# Shaping a nanobody interface with CynR

The starting design was a nanobody modelled with all three of its binding loops, CDR1 to CDR3, against CynR, a transcriptional regulator from Escherichia coli.

Target sequence: SRALQELGAGKRAIHDVADLTRGSLRIAVTPTFTSYFIGPLMADFYARYPSITLQLQEMSQEKIEDMLCRDELDVGIAFAPVHSPELEAIPLLTESLALVVAQHHPLAVHEQVALSRLHDEKLVLLSAEFATREQIDHYCEKAGLHPQVVIEANSISAVLELIRRTSLSTLLPAAIATQHDGLKAISLAPPLLERTAVLLQRKNSWQTAAAKAFLHMALDKCAVVGGNESR

Starting nanobody sequence: DVQLVESGGGLVQAGGSLGLSCAASGTLYNIFIMGWYRQAPGKQREMVATSLLEDYTKYADSAKGRFTISRDNAKNTVYLQMNSLKPEDTAVYYCNYGVLSEGGRPEQYWGQGTQVTVSS

Co-folded model of the target and the binder:
């Protein structure tokens, strides 16, 4: 099995040429990035390098780290801190969670609300296996907040559908609301949490031209979005 | 307490060359970016060059083609080779390392600066 993994890695490296006319790229991301980040990035990558075979998987950070260490993925996108010592993390952006509601929600007229307003809201949250939910629970406990969770769902799509059709609220990255019609993100003051999105790869390992091109494109996109455009 | 220490500054005539280096006085882990900034008298500090990866570097327009950033990851050391120096390159040059703390928060470390003076 290890020998087959080494031969597979060598074969991919041989097929990966500097002009990017062929090759493959195996990417995995944690669920919130599927909803707002990875689609535009992969679309741009495909437009630039249409001959590269792309694979995208959504999974937990623990699984992403494990598969990267076993050379079953080329690139991961997840959160700091990184738990596996064999991996390096390259920051892409810092994000905070917002209160996300439908545009018809009573709070939708506000751009910002006090963090304590969470006590007045009935929430739809991701289930406990999600890193985002674990972080929400952790920081709510630290802040002495005990918001009412009335629905748990195991996908972001399910959460968003419930939010659109009810007067319930959720906690998700604000960028998700801007990518979906009919939703409003309301910032929290002070923020419940801030977290760093990172690109993950193996330390000191062979990197294909496709993996390097993807990394550079991700960095350029984040710099443009988070932007040092003559400010 | 870890501090960054620049070396290699000094006085040089226009058209000359100078090499800067920067190293930590102790051990830093999880460094994700290394860079050089400069501040001329009466001006704001500005980026000169950054190296997030050995092959992913950025330069200020004023430095492109004349300056080269490089790094030695084994020694956590960053270098700036400055060629074709001009009097307007006169400034205090600072190194900057971006570090992910154990809690995953990005933090920055700055050096004390080294003076580069380019005479006409």
């Amino acid at each position: 099995s290890r020998a087959l993994q080494e031969l597979g890695a060598g074969k991919r490296a041989i097929h990966d040429v500097a002009d990017l006319t062929r090759g493959s790229l195996r990417i995995a991301v944690t669920p919130t990035f599927t909803s707002y980040f990875i689609g535009p990035l992969m679309a741009d990558f495909y437009a630039r390098y249409p001959s590269i075979t792309l694979q995208l998987q959504e999974m937990s950070q623990e699984k992403i780290e494990d598969m990267l260490c076993r050379d079953e993925l080329d690139v991961g996108i997840a959160f700091a801190p990184v738990h596996s010592p064999e991996l390096e993390a390259i920051p892409l952006l810092t994000e905070s969670l917002a209160l996300v509601v439908a545009q018809h929600h009573p709070l939708a007229v506000h751009e910002q609300v006090a963090l304590s307003r969470l006590h007045d809201e009935k929430l739809v949250l991701l289930s406990a296996e999600f890193a985002t939910r674990e972080q929400i629970d952790h920081y709510c406990e630290k802040a002495g907040l005990h918001p009412q969770v009335v629905i748990e769902a195991n996908s972001i799509s399910a959460v968003l559908e419930l939010i659109r059709r009810t007067s319930l609220s959720t906690l998700l990255p604000a960028a998700i609301a801007t990518q979906h019609d009919g939703l409003k993100a309301i910032s929290l003051a002070p923020p419940l949490l801030e977290r760093t999105a990172v690109l993950l790869q193996r330390k000191n390992s062979w990197q294909t031209a496709a993996a390097k091109a993807f990394l550079h494109m991700a960095l350029d996109k984040c710099a443009v979005v988070g932007g040092n455009e003559s400010r | 307490d870890v501090q960054l220490v620049e070396s290699g500054g000094g006085l040089v005539q226009a058209g000359g060359s100078l090499g800067l280096s920067c190293a930590a006085s102790g051990t830093l882990y999880n460094i994700f970016i290394m860079g050089w900034y400069r501040q001329a008298p009466g001006k704001q500090r500005e980026m000169v060059a950054t190296s997030l990866l050995e092959d992913y570097t950025k330069y200020a327009d004023s430095a492109k083609g004349r300056f080269t950033i490089s790094r030695d990851n084994a020694k956590n050391t960053v270098y700036l080779q400055m060629n074709s120096l001009k009097p307007e390159d006169t400034a205090v040059y600072y190194c900057n390392y971006g570090v992910l703390s154990e809690g995953g928060r990005p933090e920055q470390y700055w050096g004390q600066g080294t003076q580069v003076t380019v005479s006409s």

Residues are numbered sequentially along each chain, not by an antibody scheme. In CDR1, Phe32 rested on target Pro91. In CDR2, Leu52 and Leu53 met target Ile90, with Leu52 also reaching target Leu219, while Tyr56 lay against His216 and Leu219 of a target helix and hydrogen-bonded to its Asp220. In CDR3, Leu100 covered target Ala89 and Pro91, and target Thr196 lay against Pro106 and hydrogen-bonded to the Gly104 backbone.

Nothing was measured in a laboratory: all structures and effects were computed. Each variant was compared with the parent sequence, meaning the best design up to that point.

## The loops over the target's strands and helix

The first variant combined Y56G and L100I, and the predicted consequence for complex formation was a large loss. Glycine removed the ring and hydroxyl that had engaged the target helix, while isoleucine moved the branch point of the side chain on target Ala89 and Pro91. No reliable pose emerged, and either change could have been responsible.

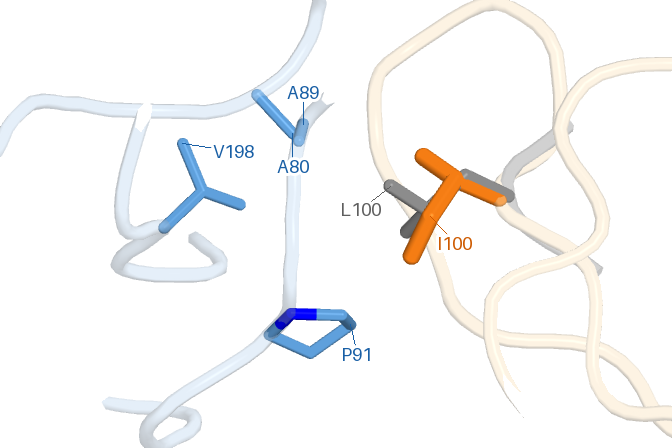
L100I laid onto the parent pose, with the old side chain gray, the new one orange, and target Ala80, Ala89, Pro91 and Val198 blue. The close-ups each come from a single predicted structure, whose polar contacts are dashed; some don't hold up in repeat predictions, and the text doesn't count them.

When K58G was examined, predicted binding was greatly diminished. Lys58 in CDR2 had only grazed target Asp220, and the variant could not be placed with confidence. So slight a contact does not explain the loss, although glycine may have loosened the loop.

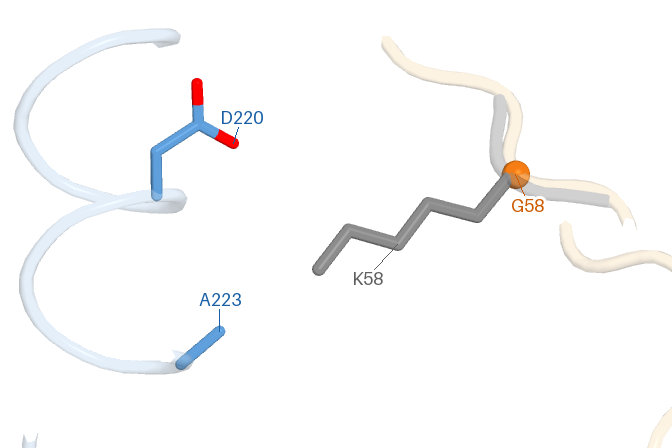
K58G laid onto the parent pose, near target Asp220 and Ala223.

With Y56A and L100E, modelled binding deteriorated sharply versus the parent sequence. Alanine lacked the reach of Tyr56 across the helix, and glutamate brought a charge to a position facing nonpolar target Ala89 and Pro91. Both were plausible causes, but they were not tested separately and the pose was uncertain.

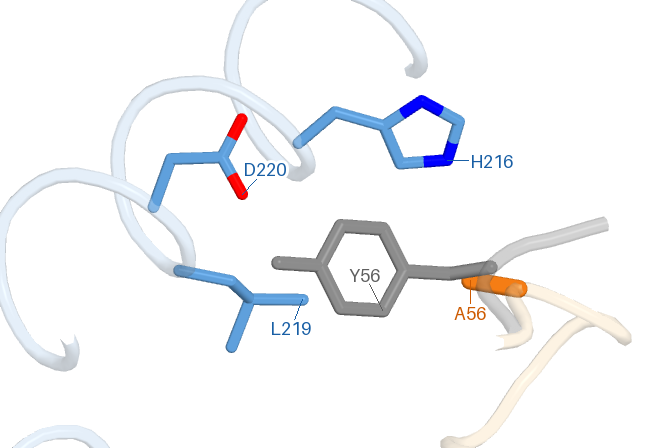
Y56A laid onto the parent pose, beside target His216, Leu219 and Asp220.

G104Y brought a large predicted loss in complex formation. Gly104 had bonded to target Thr196 through its backbone, and the variant had no dependable pose. Glycine permits close approaches and unusual backbone angles, which a bulky tyrosine may have prevented.

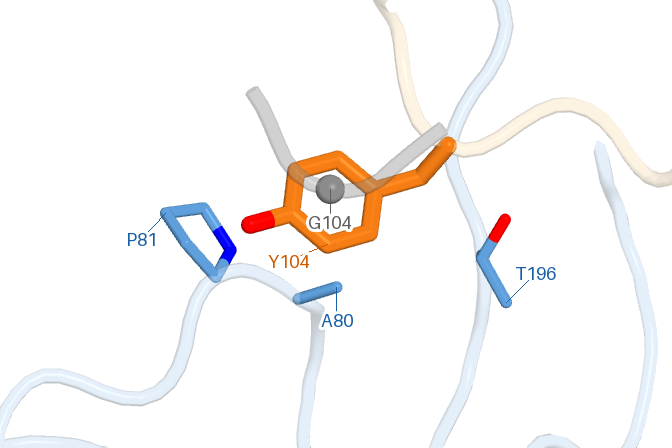
G104Y with target Ala80, Pro81 and Thr196.

F32M and G103V were examined together, and they diminished predicted binding. A flexible chain replaced the ring on target Pro91, and a branched residue replaced a CDR3 glycine that had brushed target Pro81. The new contacts could not be assigned reliably, nor the loss divided between the changes.

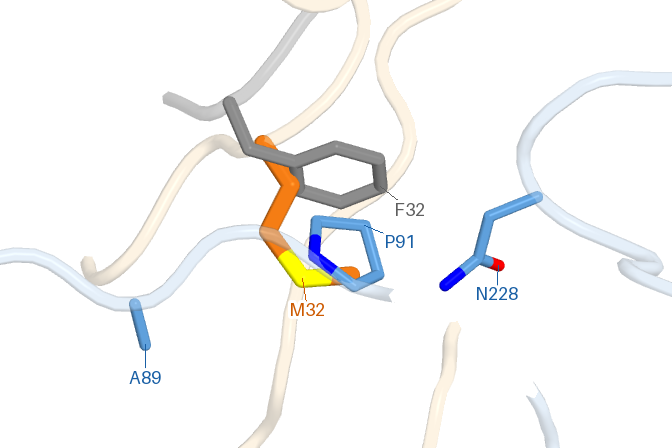
F32M with target Ala89, Pro91 and Asn228.

With F32L alone, computed binding fell far below that of the parent sequence. Leucine kept the position facing target Pro91 hydrophobic, yet no convincing pose was found. Aromatic faces stack well on proline, so the ring itself probably mattered, as the methionine variant had also hinted.

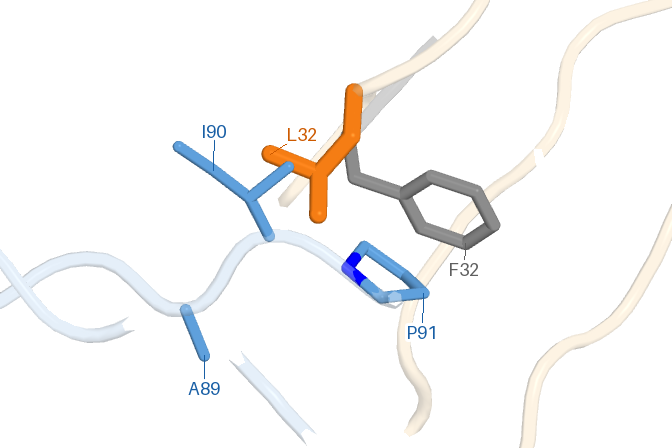
F32L with target Ala89, Ile90 and Pro91.

For L100N, the predicted consequence was a large loss of binding. Asparagine is close to leucine in size, but its polar amide was presumably a poor partner for target Ala89 and Pro91, and the pose became uncertain. The starting design remained the parent sequence.

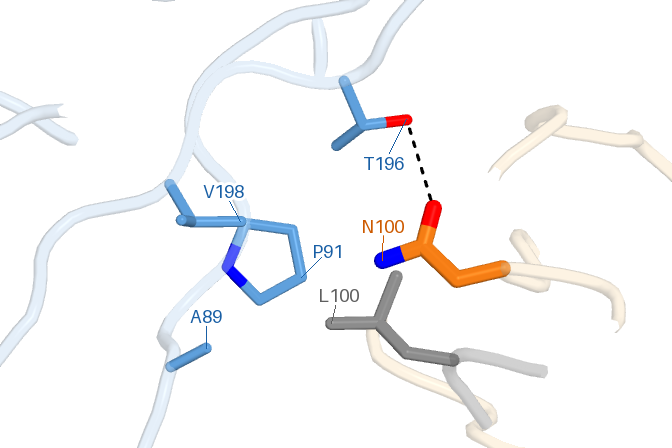
L100N with target Ala89, Pro91, Thr196 and Val198.

## The target's C-terminal segment and the neighbouring strands

Next I33R was examined, and it enhanced predicted binding. Ile33 in CDR1 had made no consistent contact, whereas the longer arginine reached target Gly227. The nanobody shifted and Leu52 lost its packing against target Leu219, so the gain may have reflected the new seating as well as the new contact. I33R was carried forward.

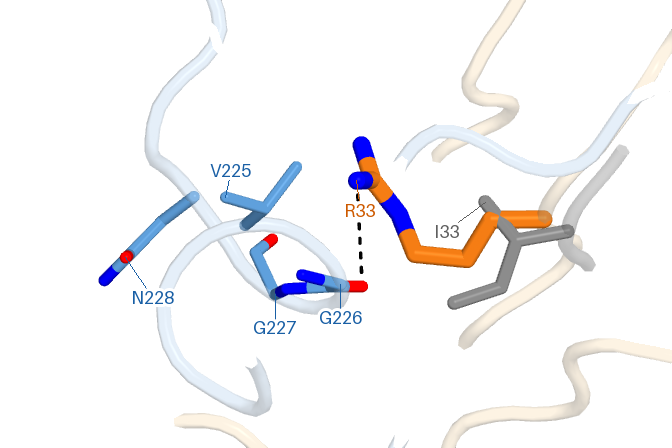
I33R with target Val225, Gly226, Gly227 and Asn228.

With E102R and P106I in CDR3, modelled binding improved over the parent sequence. Residue 102 only skimmed target Pro81, whichever charge it carried. Ile106 kept the contact with target Thr196 and added target Pro91, although Leu100 lost its hold on target Ala89. Broader nonpolar packing was a plausible cause, but the charge reversal may also have contributed. Both changes were kept.

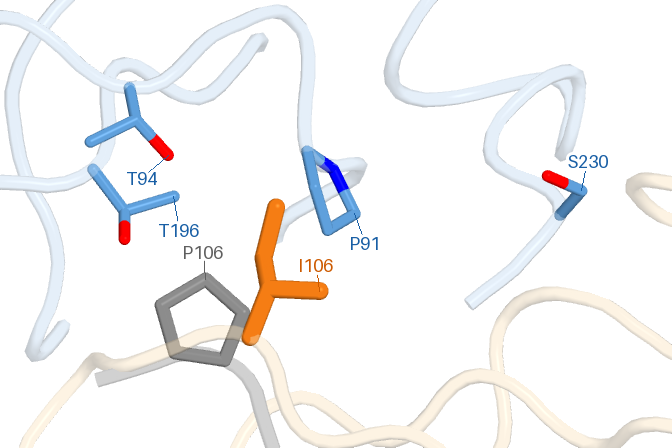
P106I with target Pro91, Thr94, Thr196 and Ser230.

L52I produced a predicted gain in complex formation. Leu52 had by now been only lightly touching target Leu219 and Val225. Isoleucine settled against both, and nanobody Thr50 also came to rest on Val225. Since the two side chains are isomers, better shape matching was the likely reason. The change joined the parent sequence.

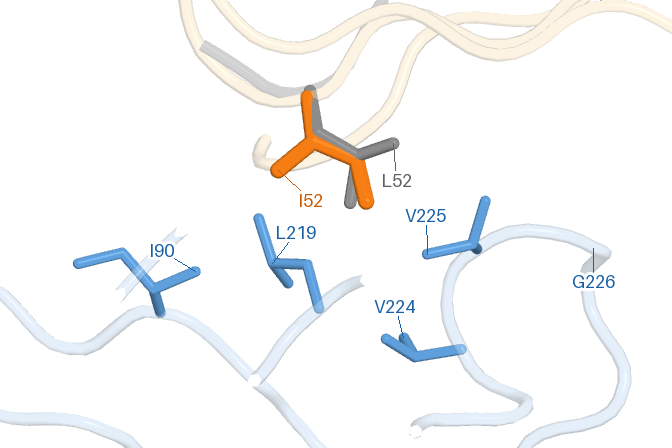
L52I with target Ile90, Leu219, Val224 and Val225.

When T50W was examined, predicted binding was diminished. Thr50 in CDR2 had lain against target Val225 and hydrogen-bonded to its backbone, whereas tryptophan merely grazed target Val225 and Gly227. The pose moved, perhaps to accommodate the large ring, and Phe32 left target Val224. Arg33 gained a bond to the Val225 backbone but lost two interactions it had acquired in the parent sequence: a hydrogen bond to the Val224 backbone and a salt bridge with target Glu229.

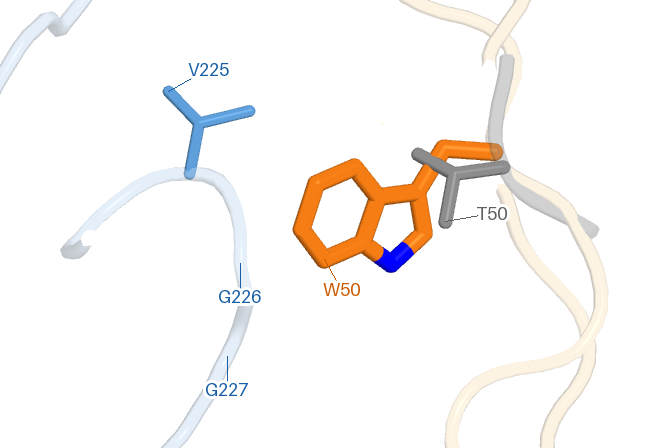
T50W with target Val225, Gly226 and Gly227.

With R33A and Y56H, computed binding deteriorated versus the parent sequence. Alanine gave up the arginine's links to target Val224 and Glu229. Histidine still met target His216 and Leu219 and bonded to Asp220, but no longer packed against Asp220 or Val225. Nearby, Thr50 lost its grip on target Val225, framework Tyr37 switched its bond from the target's Gly226 backbone to that of Val225, and Phe32 and Lys58 gained contacts. The missing salt bridge may have mattered, but neither change was isolated.

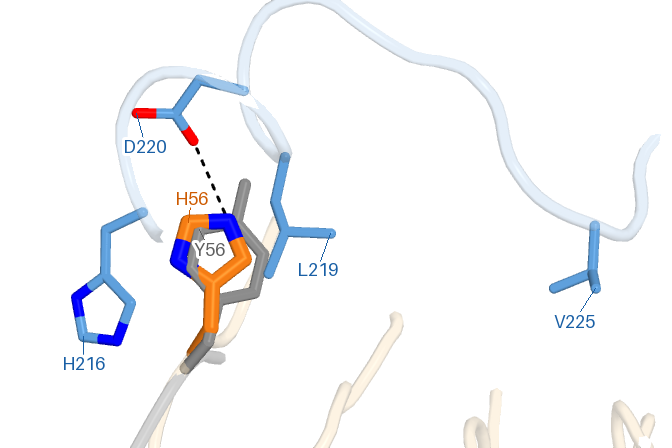
Y56H with target His216, Leu219, Asp220 and Val225.

## The rim of the interface

Q108N made essentially no difference to predicted complex formation. Gln108 in CDR3 had hydrogen-bonded to the backbone of target Gly227, while the shorter asparagine only brushed target Glu229. That bond therefore seemed dispensable, and the parent sequence was retained.

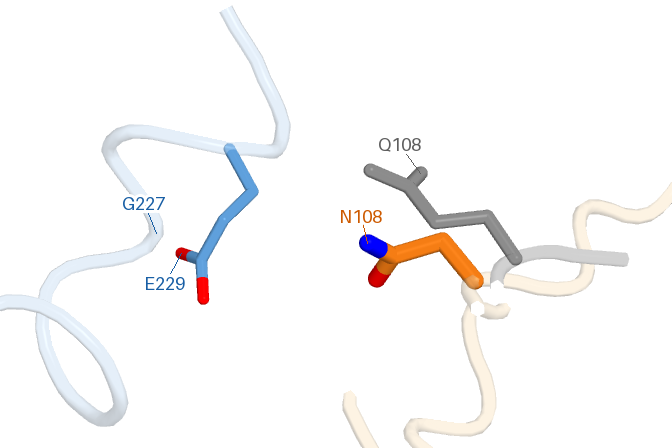
Q108N with target Gly227 and Glu229.

D55P was then examined, and it greatly diminished modelled binding. Asp55 in CDR2 had hydrogen-bonded to target His216 through both backbone and side chain, and proline preserved only the packing. The pose shifted, bringing Leu100 onto target Thr196 but separating Phe32 from target Val224 and Arg33 from target Val224 and Glu229. The lost bonds and proline's rigid backbone may together have unseated the nanobody.

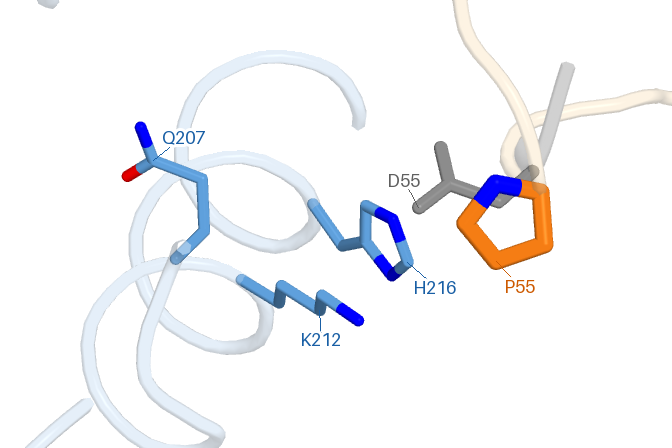
D55P with target Gln207, Lys212 and His216.

With G103L, predicted binding held about steady versus the parent sequence. Glycine and leucine alike made only glancing contact with target Pro81, suggesting room for a side chain but little for it to grip. The change was not adopted.

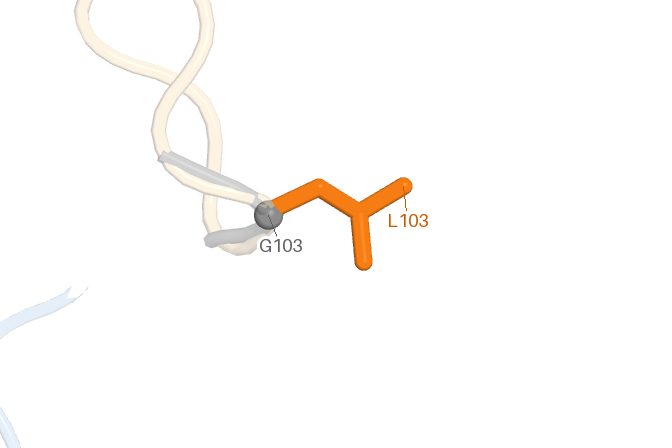
G103L, with no target residue close enough to be drawn.

## What CynR wants from a binder

The best design carried I33R, L52I, E102R and P106I. It was predicted to bind far better than the starting design, with a confidently modelled interface.

Final nanobody sequence: DVQLVESGGGLVQAGGSLGLSCAASGTLYNIFRMGWYRQAPGKQREMVATSILEDYTKYADSAKGRFTISRDNAKNTVYLQMNSLKPEDTAVYYCNYGVLSRGGRIEQYWGQGTQVTVSS

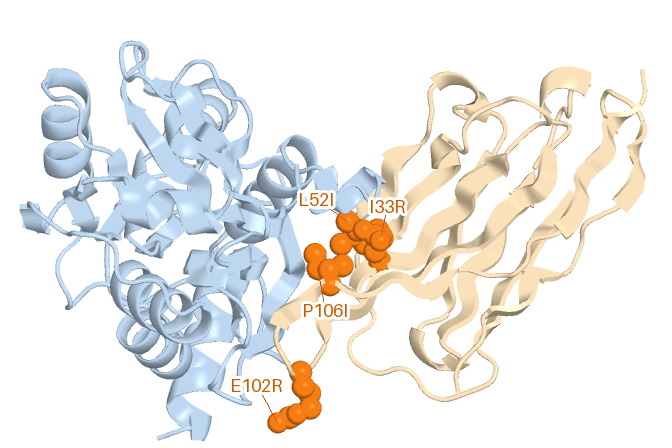
The whole final complex, with the target pale blue, the nanobody pale orange, and side chains that differ from the start as orange spheres.

The predictions favored nonpolar cover around target Pro91, supplied by an aromatic ring at nanobody position 32 and leucine at 100. Isoleucine at 106 extended that cover, though it was tested only together with Arg102. Beside it, glycine was favored at 104, where the backbone bonded to target Thr196.

Along the target helix, the favored arrangement had Asp55 bonded to target His216, Tyr56 spanning target His216, Leu219 and Asp220, and a branched Ile52 against target Leu219 and Val225. Tyr56 was never changed alone, so its importance remained an inference. At the C-terminal segment, the predictions favored a small, hydrogen-bonding Thr50 against target Val225 and a long, positive Arg33 reaching target Glu229 and the Val224 backbone.

They disfavored a polar residue at 100, loss of the ring at 32, large aromatic groups at 50 or 104, proline at 55 and glycine at 58. Leucine at 103 and asparagine at 108 were tolerated but offered no predicted advantage.